# Editing a nanobody against a DUF2188 domain-containing protein

The target is a DUF2188 domain-containing protein from Bacteria candidate phyla: MIPKQVWVSPNEDGWKVKSAGADRATAIVETKAEAVELAREIAMNKKAELIVQNSDGEIGWRNSYGSDTFPPRG

The starting nanobody, numbered sequentially along its chain, is: EVQLVESGGGLVQAGESLRLSCAASGSTSSIAYMGWYRQPPGKQREGVAAIFNTGNEMYAESVKGRFAISKANAKNTVYLQMNSLRPEDTAVYYCKVFRRLRRYWGQGTQVTVSS

Here is the predicted structure of the unmutated complex.
Amino acid sequence: MIPKQVWVSPNEDGWKVKSAGADRATAIVETKAEAVELAREIAMNKKAELIVQNSDGEIGWRNSYGSDTFPPRG
Amino acid sequence: EVQLVESGGGLVQAGESLRLSCAASGSTSSIAYMGWYRQPPGKQREGVAAIFNTGNEMYAESVKGRFAISKANAKNTVYLQMNSLRPEDTAVYYCKVFRRLRRYWGQGTQVTVSS
């Protein structure tokens, strides 16, 4: 089974959160910090890998939630 | 600040439908998503459905095909249409808004499905 991935990428006017293989972004938000927090929730729920790009498009960091078990937090 | 007002809960029979509403007011620009969570009796709160600022929708596997989320953009109001309700859908349903790194919750509305 191919691991699920959620990407945080720079966009023209903000930051994009997108599941790998999806046709369009899940969300587009103003700041990287907001995109990361949103993407973290999605990745935890899907037990996916989170991949975060820098503003220049290079991968900055990544994290896997495959072994974690979370309920969504408020 | 964001204030959330939930409505539409109640007592219904298995197989019936309910429609929940959640209206967001206050500082509502830049909402990243609005969604629904539920807490069944004696269990942890779990995600049900969400609609993101791109129009993308997500659902829990247990509700796919039965529940539908939608949003009236001009009113910052999200709806949860719950069809083919089952006793296991019994829970307090909470509206959630994620905006600018902050998470906002409604006070909850009870949904009870009797067999």

All structures and binding outcomes here are computed predictions, with no measurements behind them.

## Round 1: serine 30 to histidine, asparagine 56 to methionine, tyrosine 59 to phenylalanine

The binder's Ser30, in CDR1, grazes target Glu30 and Glu34. In CDR2, Asn56 rests against target Thr26, while Tyr59 makes no lasting contact. Predicted binding is improved, and this variant becomes the parent sequence.

His30 hydrogen-bonds to target Glu30, Met56 covers target Arg24 as well as Thr26, and Phe59 stays clear. The longer reach of histidine and methionine may explain the gain, though neither is tested alone.

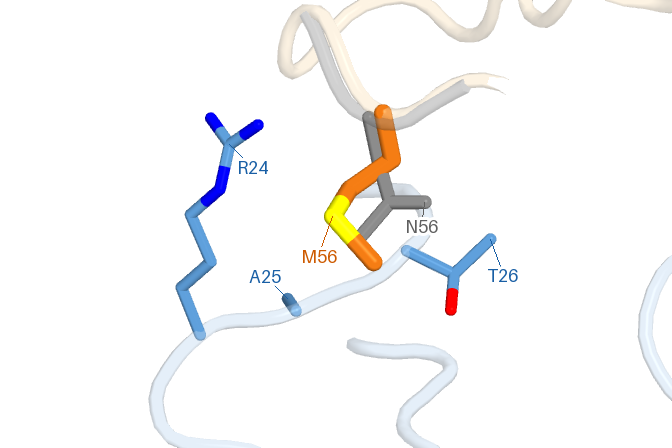
Asparagine 56 to methionine beside target Arg24, Ala25 and Thr26, with the old side chain gray, the new one orange and target residues blue. Only one of the repeated predictions is pictured each time, with dashes for its possible hydrogen bonds; the description keeps to bonds found in a majority of the models.

## Round 2: tyrosine 33 to leucine, arginine 100 to serine

The binder's Tyr33 lies against target Leu38 and hydrogen-bonds to Glu41. Arg100, in CDR3, forms a salt bridge with target Glu30 and a backbone hydrogen bond to Glu34. The variant ranks lower and is dropped.

Leu33 keeps the Leu38 contact but cannot hydrogen-bond through its side chain, and binder Tyr37 takes up Glu41. Ser100 only brushes Glu34. Losing a positive charge beside these glutamates is a plausible cost.

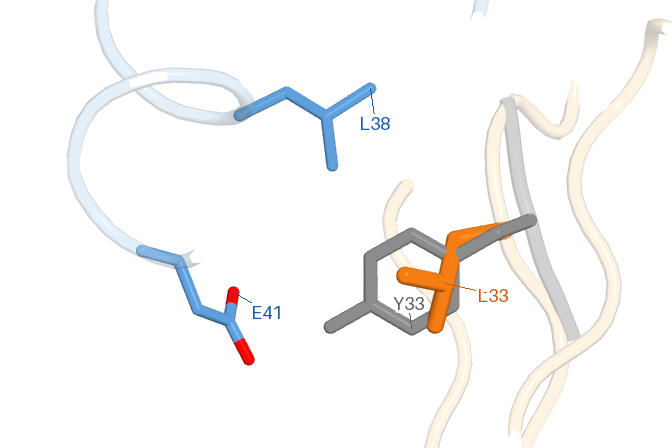
Tyrosine 33 to leucine, with target Leu38 and Glu41.

## Round 3: phenylalanine 98 to tryptophan, arginine 100 to histidine

The binder's Phe98 sits against helical target residues Glu34 and Glu37, and Arg100 pairs with target Glu30. Predicted affinity decreases, so the parent sequence stays.

Trp98 shifts to Glu37 and Leu38, while His100 hydrogen-bonds to Glu34 without bridging to Glu30. Binder Arg103 also loses its salt bridge with target Glu37. The larger ring may disturb the loop, and histidine, short and mostly neutral, probably substitutes poorly for arginine.

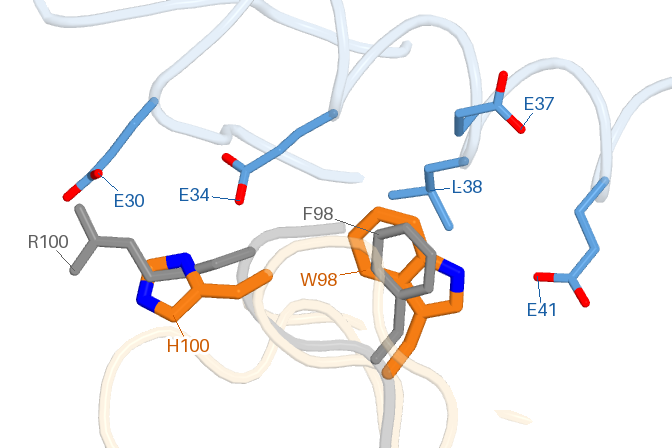
Phenylalanine 98 to tryptophan and arginine 100 to histidine, near target Glu30, Glu34, Glu37 and Leu38.

## Round 4: phenylalanine 52 to glutamate, glycine 55 to glutamine, arginine 103 to serine

In CDR2, Phe52 touches target Thr26, Leu38 and Ile42, and Gly55 skims target Arg24. In CDR3, Arg103 forms salt bridges with target Glu37 and Glu41. The variant is far less likely to bind, by the model, and is discarded.

It cannot be placed reliably on the target, so its contacts are unknown. Putting a carboxylate against leucine and isoleucine is chemically the most suspect change.

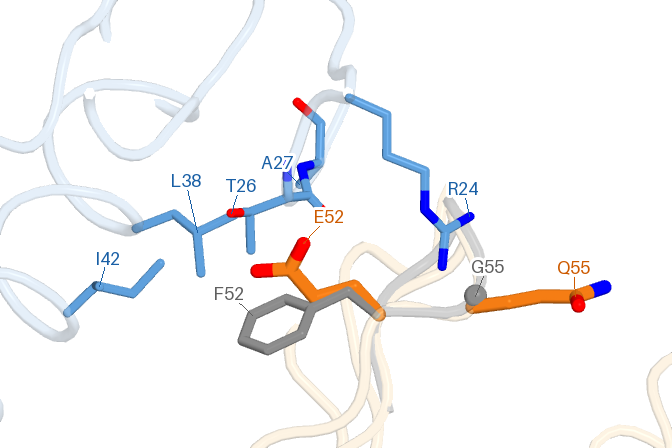
Phenylalanine 52 to glutamate and glycine 55 to glutamine, overlaid on the parent's pose near target Arg24, Thr26, Leu38 and Ile42.

## Round 5: methionine 56 to tyrosine, arginine 103 to aspartate

The binder's Met56 spans target Arg24 and Thr26, and Arg103 pairs with target Glu37 and Glu41. Predicted binding is greatly reduced, and neither edit is kept.

Tyr56 retains only Thr26, Asp103 leaves the interface, and binder Thr54 loses its backbone hydrogen bond to Arg24. Contacts thin in both loops, which may matter in combination, but the cost cannot be assigned to either edit.

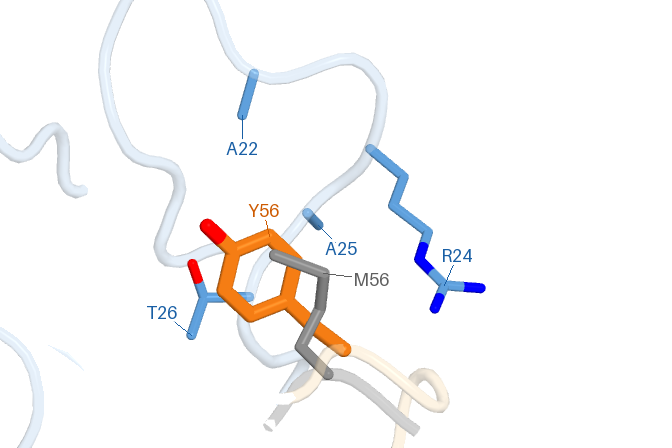
Methionine 56 to tyrosine, with target Arg24, Ala25 and Thr26.

## Round 6: histidine 30 to arginine, leucine 101 to lysine

The binder's His30 hydrogen-bonds to target Glu30, and Leu101, in CDR3, lies along target Ala33, Glu34 and Glu37. The pair is computed to be unfavorable and is set aside.

Arg30 gains a salt bridge with Glu30, and Lys101 touches the same residues as leucine, although binder Phe52 slips off target Leu38. These contacts do not readily explain the decline. Extra positive charge near glutamates does not guarantee a better prediction.

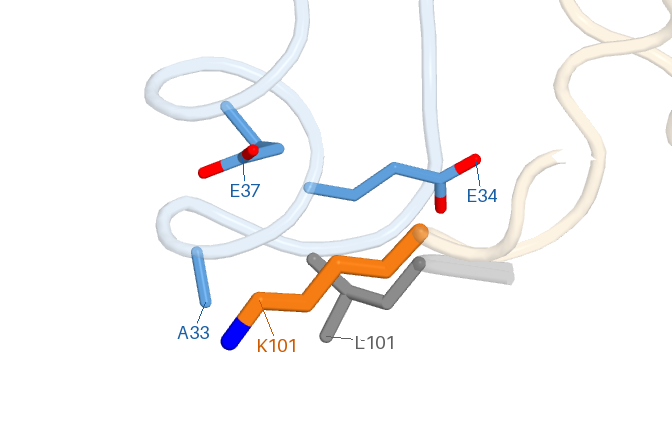
Leucine 101 to lysine, with target Ala33, Glu34 and Glu37.

## Round 7: tyrosine 33 to glutamine, lysine 96 to arginine

The binder's Tyr33 contacts target Leu38 and Glu41, and Lys96, in CDR3, forms a salt bridge with that glutamate. Predicted affinity increases, and both edits enter the parent sequence.

Gln33 keeps the Leu38 contact without the hydrogen bond to Glu41, Arg96 preserves the salt bridge, and binder Phe52 loses touch with Leu38. Nothing new appears, so the contacts leave the gain unexplained.

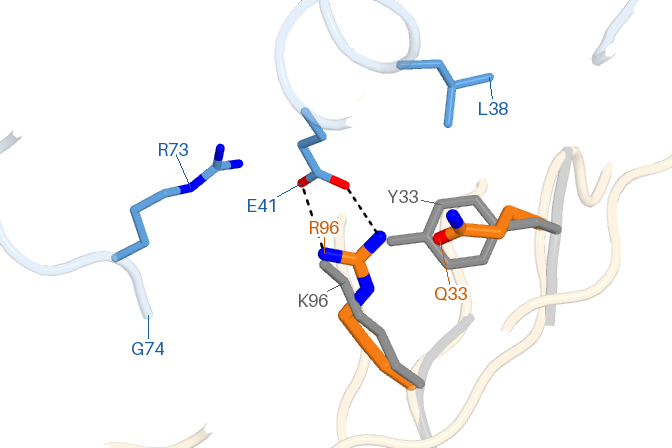
Tyrosine 33 to glutamine and lysine 96 to arginine, with target Leu38 and Glu41.

## Round 8: threonine 54 to tyrosine, arginine 100 to lysine

The binder's Thr54, in CDR2, nestles along target residues Arg24 to Ile28, hydrogen-bonding to Arg24 and the backbone of Ala25 and Thr26. Arg100 bridges to target Glu30. The variant ranks far lower and is not retained.

Tyr54 keeps a backbone hydrogen bond with Thr26 but loses Arg24 and Ala25. Lys100 holds Glu34 through its backbone yet misses Glu30. A small hydroxyl side chain probably suits this strand better than a bulky ring, and lysine may lack arginine's reach.

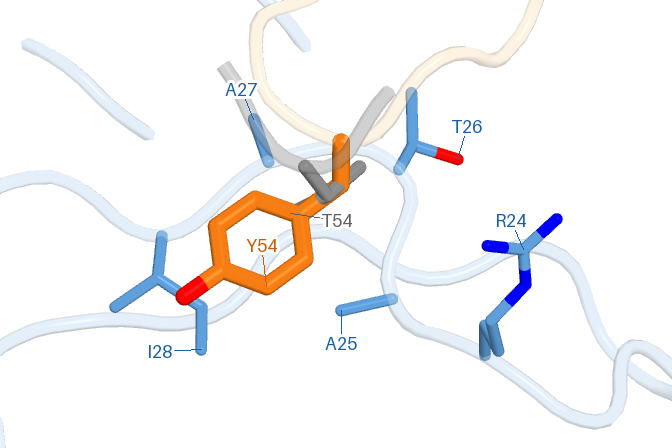
Threonine 54 to tyrosine, along target Arg24 to Ile28.

## Round 9: phenylalanine 52 to valine, leucine 101 to phenylalanine

The binder's Phe52 contacts target Thr26, Ala27 and Ile42, while Leu101 meets target Ala33, Glu34 and Glu37. Predicted affinity decreases sharply, and the parent sequence stands.

No dependable binding arrangement emerges. Both edits preserve nonpolar character, which suggests that shape matters: valine may underfill the space between strand and helix, or phenylalanine may crowd the helix.

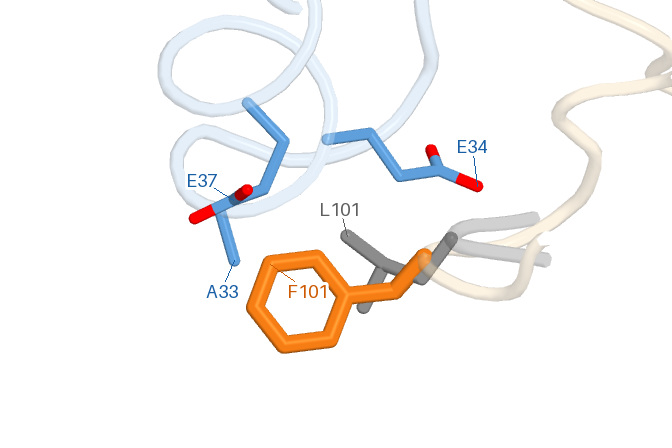
Leucine 101 to phenylalanine, with target Ala33, Glu34 and Glu37.

## Round 10: phenylalanine 98 to leucine, arginine 100 to histidine

The binder's Phe98 covers target Glu37 and Leu38, and Arg100 engages target Glu30 and Glu34. These edits are computed to be strongly unfavorable and are dropped.

Leu98 reaches only Leu38, and His100 keeps the backbone bond to Glu34 without the Glu30 salt bridge. New contacts elsewhere, including binder Gln33 with target Glu41, do not compensate. Reduced helix coverage and the missing charge probably both contribute.

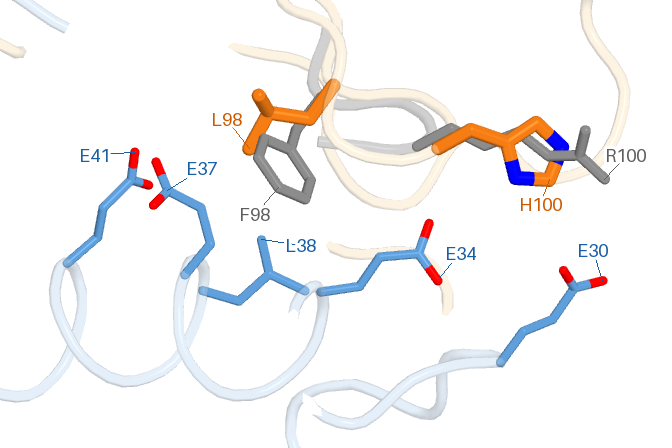
Phenylalanine 98 to leucine and arginine 100 to histidine, near target Glu30, Glu34, Glu37 and Leu38.

## Round 11: glycine 55 to proline, arginine 96 to tyrosine, arginine 100 to asparagine

The binder's Gly55 skims target Arg24, while Arg96 and Arg100 pair with target Glu41 and Glu30, respectively. Predicted binding is reduced, leaving the parent sequence in place.

Pro55 remains peripheral, Tyr96 only grazes Glu41, and Asn100 keeps just the backbone bond to Glu34. Binder Arg103 also loses its bridge to Glu37. Weaker charge pairing with this acidic face is the likely reason.

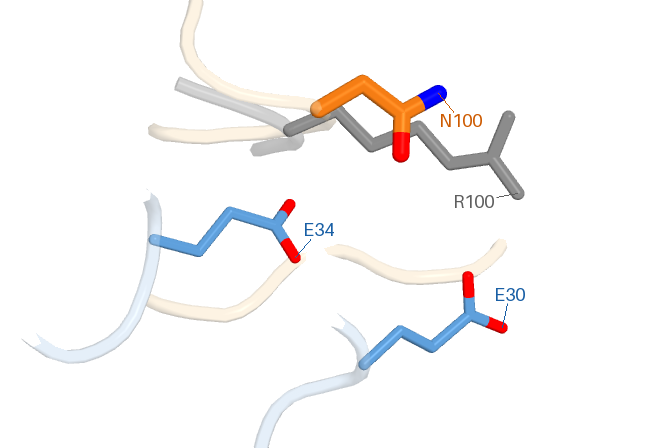
Arginine 100 to asparagine, with target Glu30 and Glu34.

## Round 12: glycine 55 to glutamate, methionine 56 to tryptophan

The binder's Gly55 lies at the edge of target Arg24, and Met56 rests on Arg24 and Thr26. Predicted binding is essentially unchanged, and the edits are not adopted.

Glu55 forms no salt bridge with Arg24, and Trp56 covers the same residues as methionine. This edge seems to have room for larger side chains without rewarding them, so bulk alone is unlikely to explain round 5.

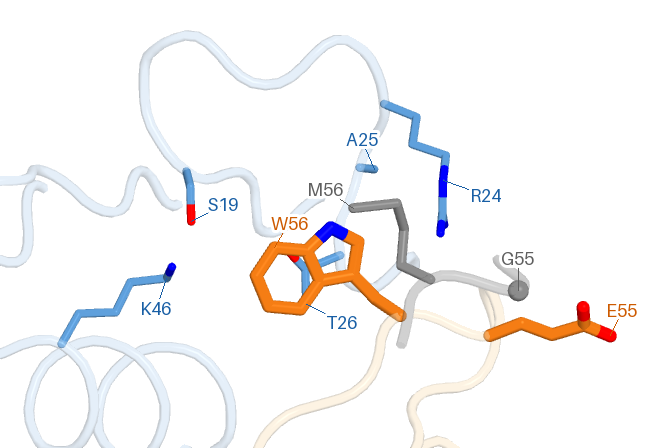
Glycine 55 to glutamate and methionine 56 to tryptophan, near target Arg24 and Thr26.

## Round 13: methionine 58 to proline, leucine 101 to aspartate

The binder's Met58, in CDR2, touches target Ile42 and Lys46, and Leu101 lies on target Ala33, Glu34 and Glu37. By the model, the variant is much less likely to bind, and it is discarded.

Pro58 makes no lasting contact, and Asp101 loses Ala33 while staying beside both glutamates. Lost nonpolar contact and repulsion between like charges are both plausible causes.

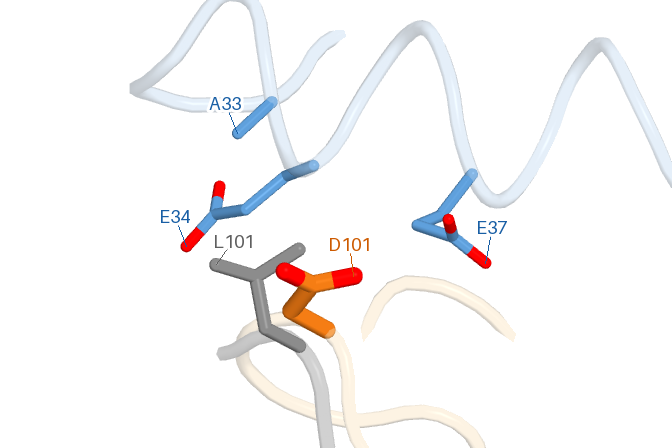
Leucine 101 to aspartate, with target Ala33, Glu34 and Glu37.

## Round 14: glutamate 57 to proline, arginine 103 to aspartate

The binder's Glu57, in CDR2, has no stable target contact, whereas Arg103 forms salt bridges with target Glu37 and Glu41. The variant ranks higher and becomes the parent sequence.

Neither new residue holds the target. Binder Gln33 now hydrogen-bonds to Glu41, Met58 also reaches it, and Phe52 regains Leu38, while Thr54 releases Arg24 and Ala25. Proline may stiffen CDR2 in a useful shape. Asp103 also appears in round 5, so its effect may depend on the accompanying edits, but the Arg103 salt bridges are dispensable here.

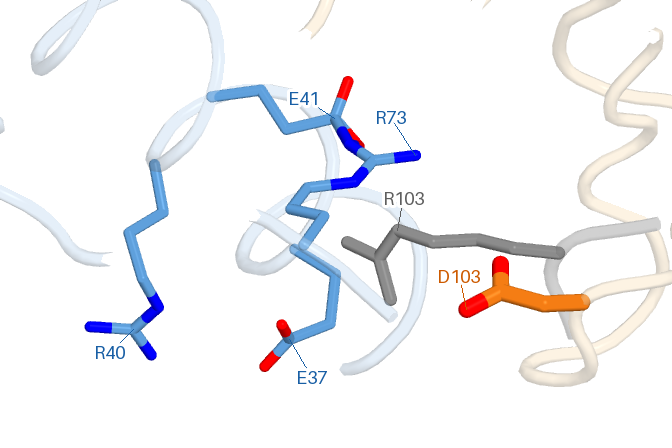
Arginine 103 to aspartate, near target Glu37, Arg40 and Glu41.

## Round 15: phenylalanine 52 to glutamate, arginine 100 to proline, leucine 101 to valine

The binder's Phe52 contacts target Thr26, Ala27, Leu38 and Ile42. Arg100 engages target Glu30 and Glu34, and Leu101 touches target Ala33 and Glu34. Predicted affinity decreases steeply, and nothing is carried forward.

The model finds no trustworthy placement, as with each earlier replacement of Phe52. That pattern points to the ring as an anchor, although proline also removes the charge and backbone NH at position 100.

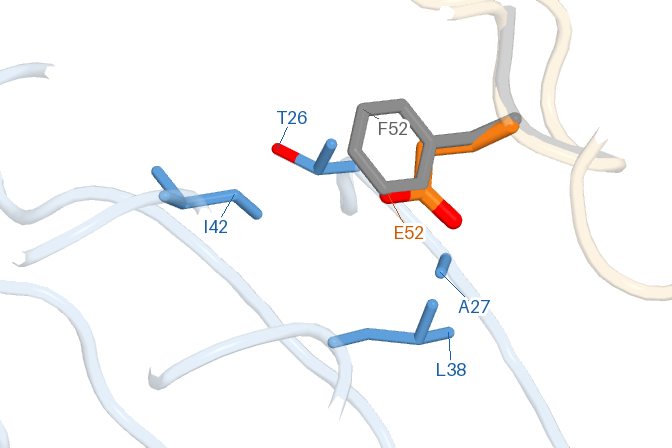
Phenylalanine 52 to glutamate, overlaid on the parent's pose beside target Thr26, Ala27, Leu38 and Ile42.

## Round 16: phenylalanine 59 to arginine, arginine 96 to lysine

The binder's Phe59 now hydrogen-bonds through its backbone to target Asn45, and Arg96 pairs with target Glu41. The variant ranks about level, so the parent sequence is kept.

Arg59 and Lys96 preserve both interactions, and binder Tyr37 adds a hydrogen bond to Glu41. A backbone bond needs no particular side chain, which probably explains the tolerance at 59, and either basic residue appears to serve at 96.

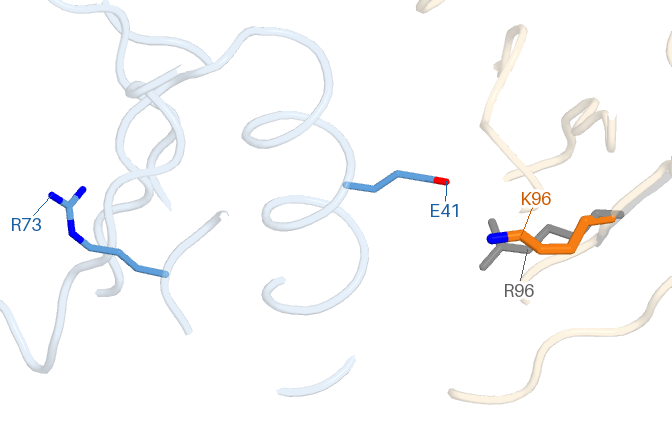
Arginine 96 to lysine, with target Glu41 and Arg73.

## Round 17: phenylalanine 59 to tyrosine, arginine 96 to lysine, phenylalanine 98 to tyrosine

The binder's Phe59 bonds to target Asn45, Arg96 bridges to target Glu41, and Phe98 covers target Glu34, Glu37 and Leu38. Predicted binding is about the same, and the edits are not taken up.

Tyr59 keeps the backbone bond, while Lys96 only brushes Glu41. Tyr98 retains the ring contacts and hydrogen-bonds to Glu37, and binder Tyr37 bonds to Glu41. These additions may offset the lost salt bridge.

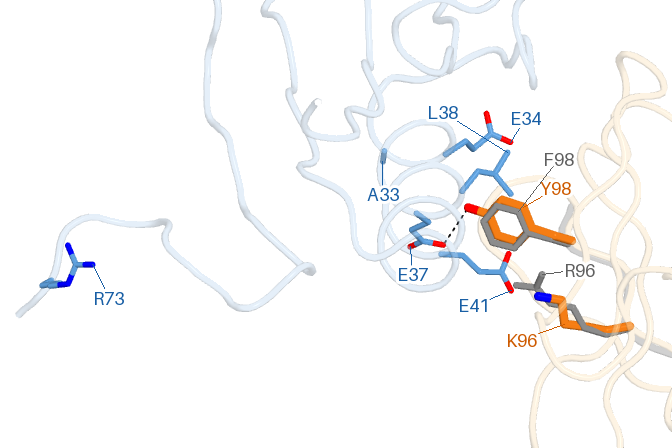
Arginine 96 to lysine and phenylalanine 98 to tyrosine, near target Glu34, Glu37, Leu38 and Glu41.

## The resulting design

The best design comes from round 14 and carries His30, Gln33, Met56, Pro57, Phe59, Arg96 and Asp103. It ranks far higher than the start, and its interface is predicted with confidence.

Its sequence is: EVQLVESGGGLVQAGESLRLSCAASGSTSHIAQMGWYRQPPGKQREGVAAIFNTGMPMFAESVKGRFAISKANAKNTVYLQMNSLRPEDTAVYYCRVFRRLRDYWGQGTQVTVSS

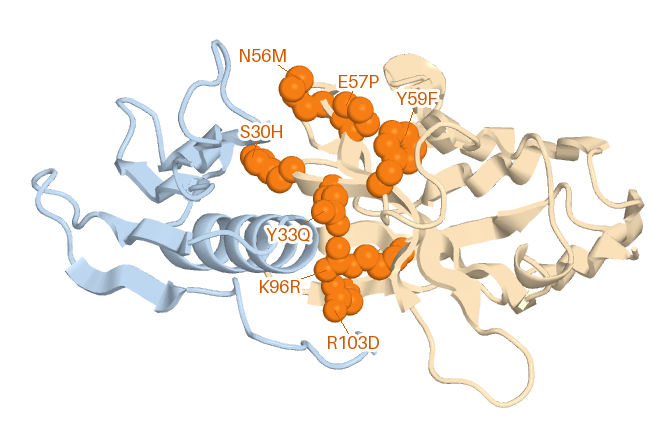
The final complex, with the target pale blue, the binder pale orange and side chains that differ from the start as orange spheres.

## What this target wants from a binder

The predictions favor a binder that spans the target's strand and neighboring helix, though no edit is tested alone. In CDR2, they favor phenylalanine at 52 against target Thr26, Ala27, Leu38 and Ile42, small polar Asn53 and Thr54 bonding to the strand's backbone, and methionine at 58 against Ile42. Along the helix, they favor phenylalanine or tyrosine at binder position 98 and leucine at 101.

Around these contacts, the target's glutamates call for well-placed partners: binder Arg100 and His30 for Glu30, and Gln33 with arginine or lysine at 96 for Glu41. Every variant replacing Arg100 ranks lower, even with lysine. Binder positions 55, 56 and 59 accept some variety, and Arg103 can be given up alongside Pro57.

The predictions argue against a small or acidic residue at 52, bulk at 54, proline at 58, charge at 101, and judging a design by its salt bridges alone.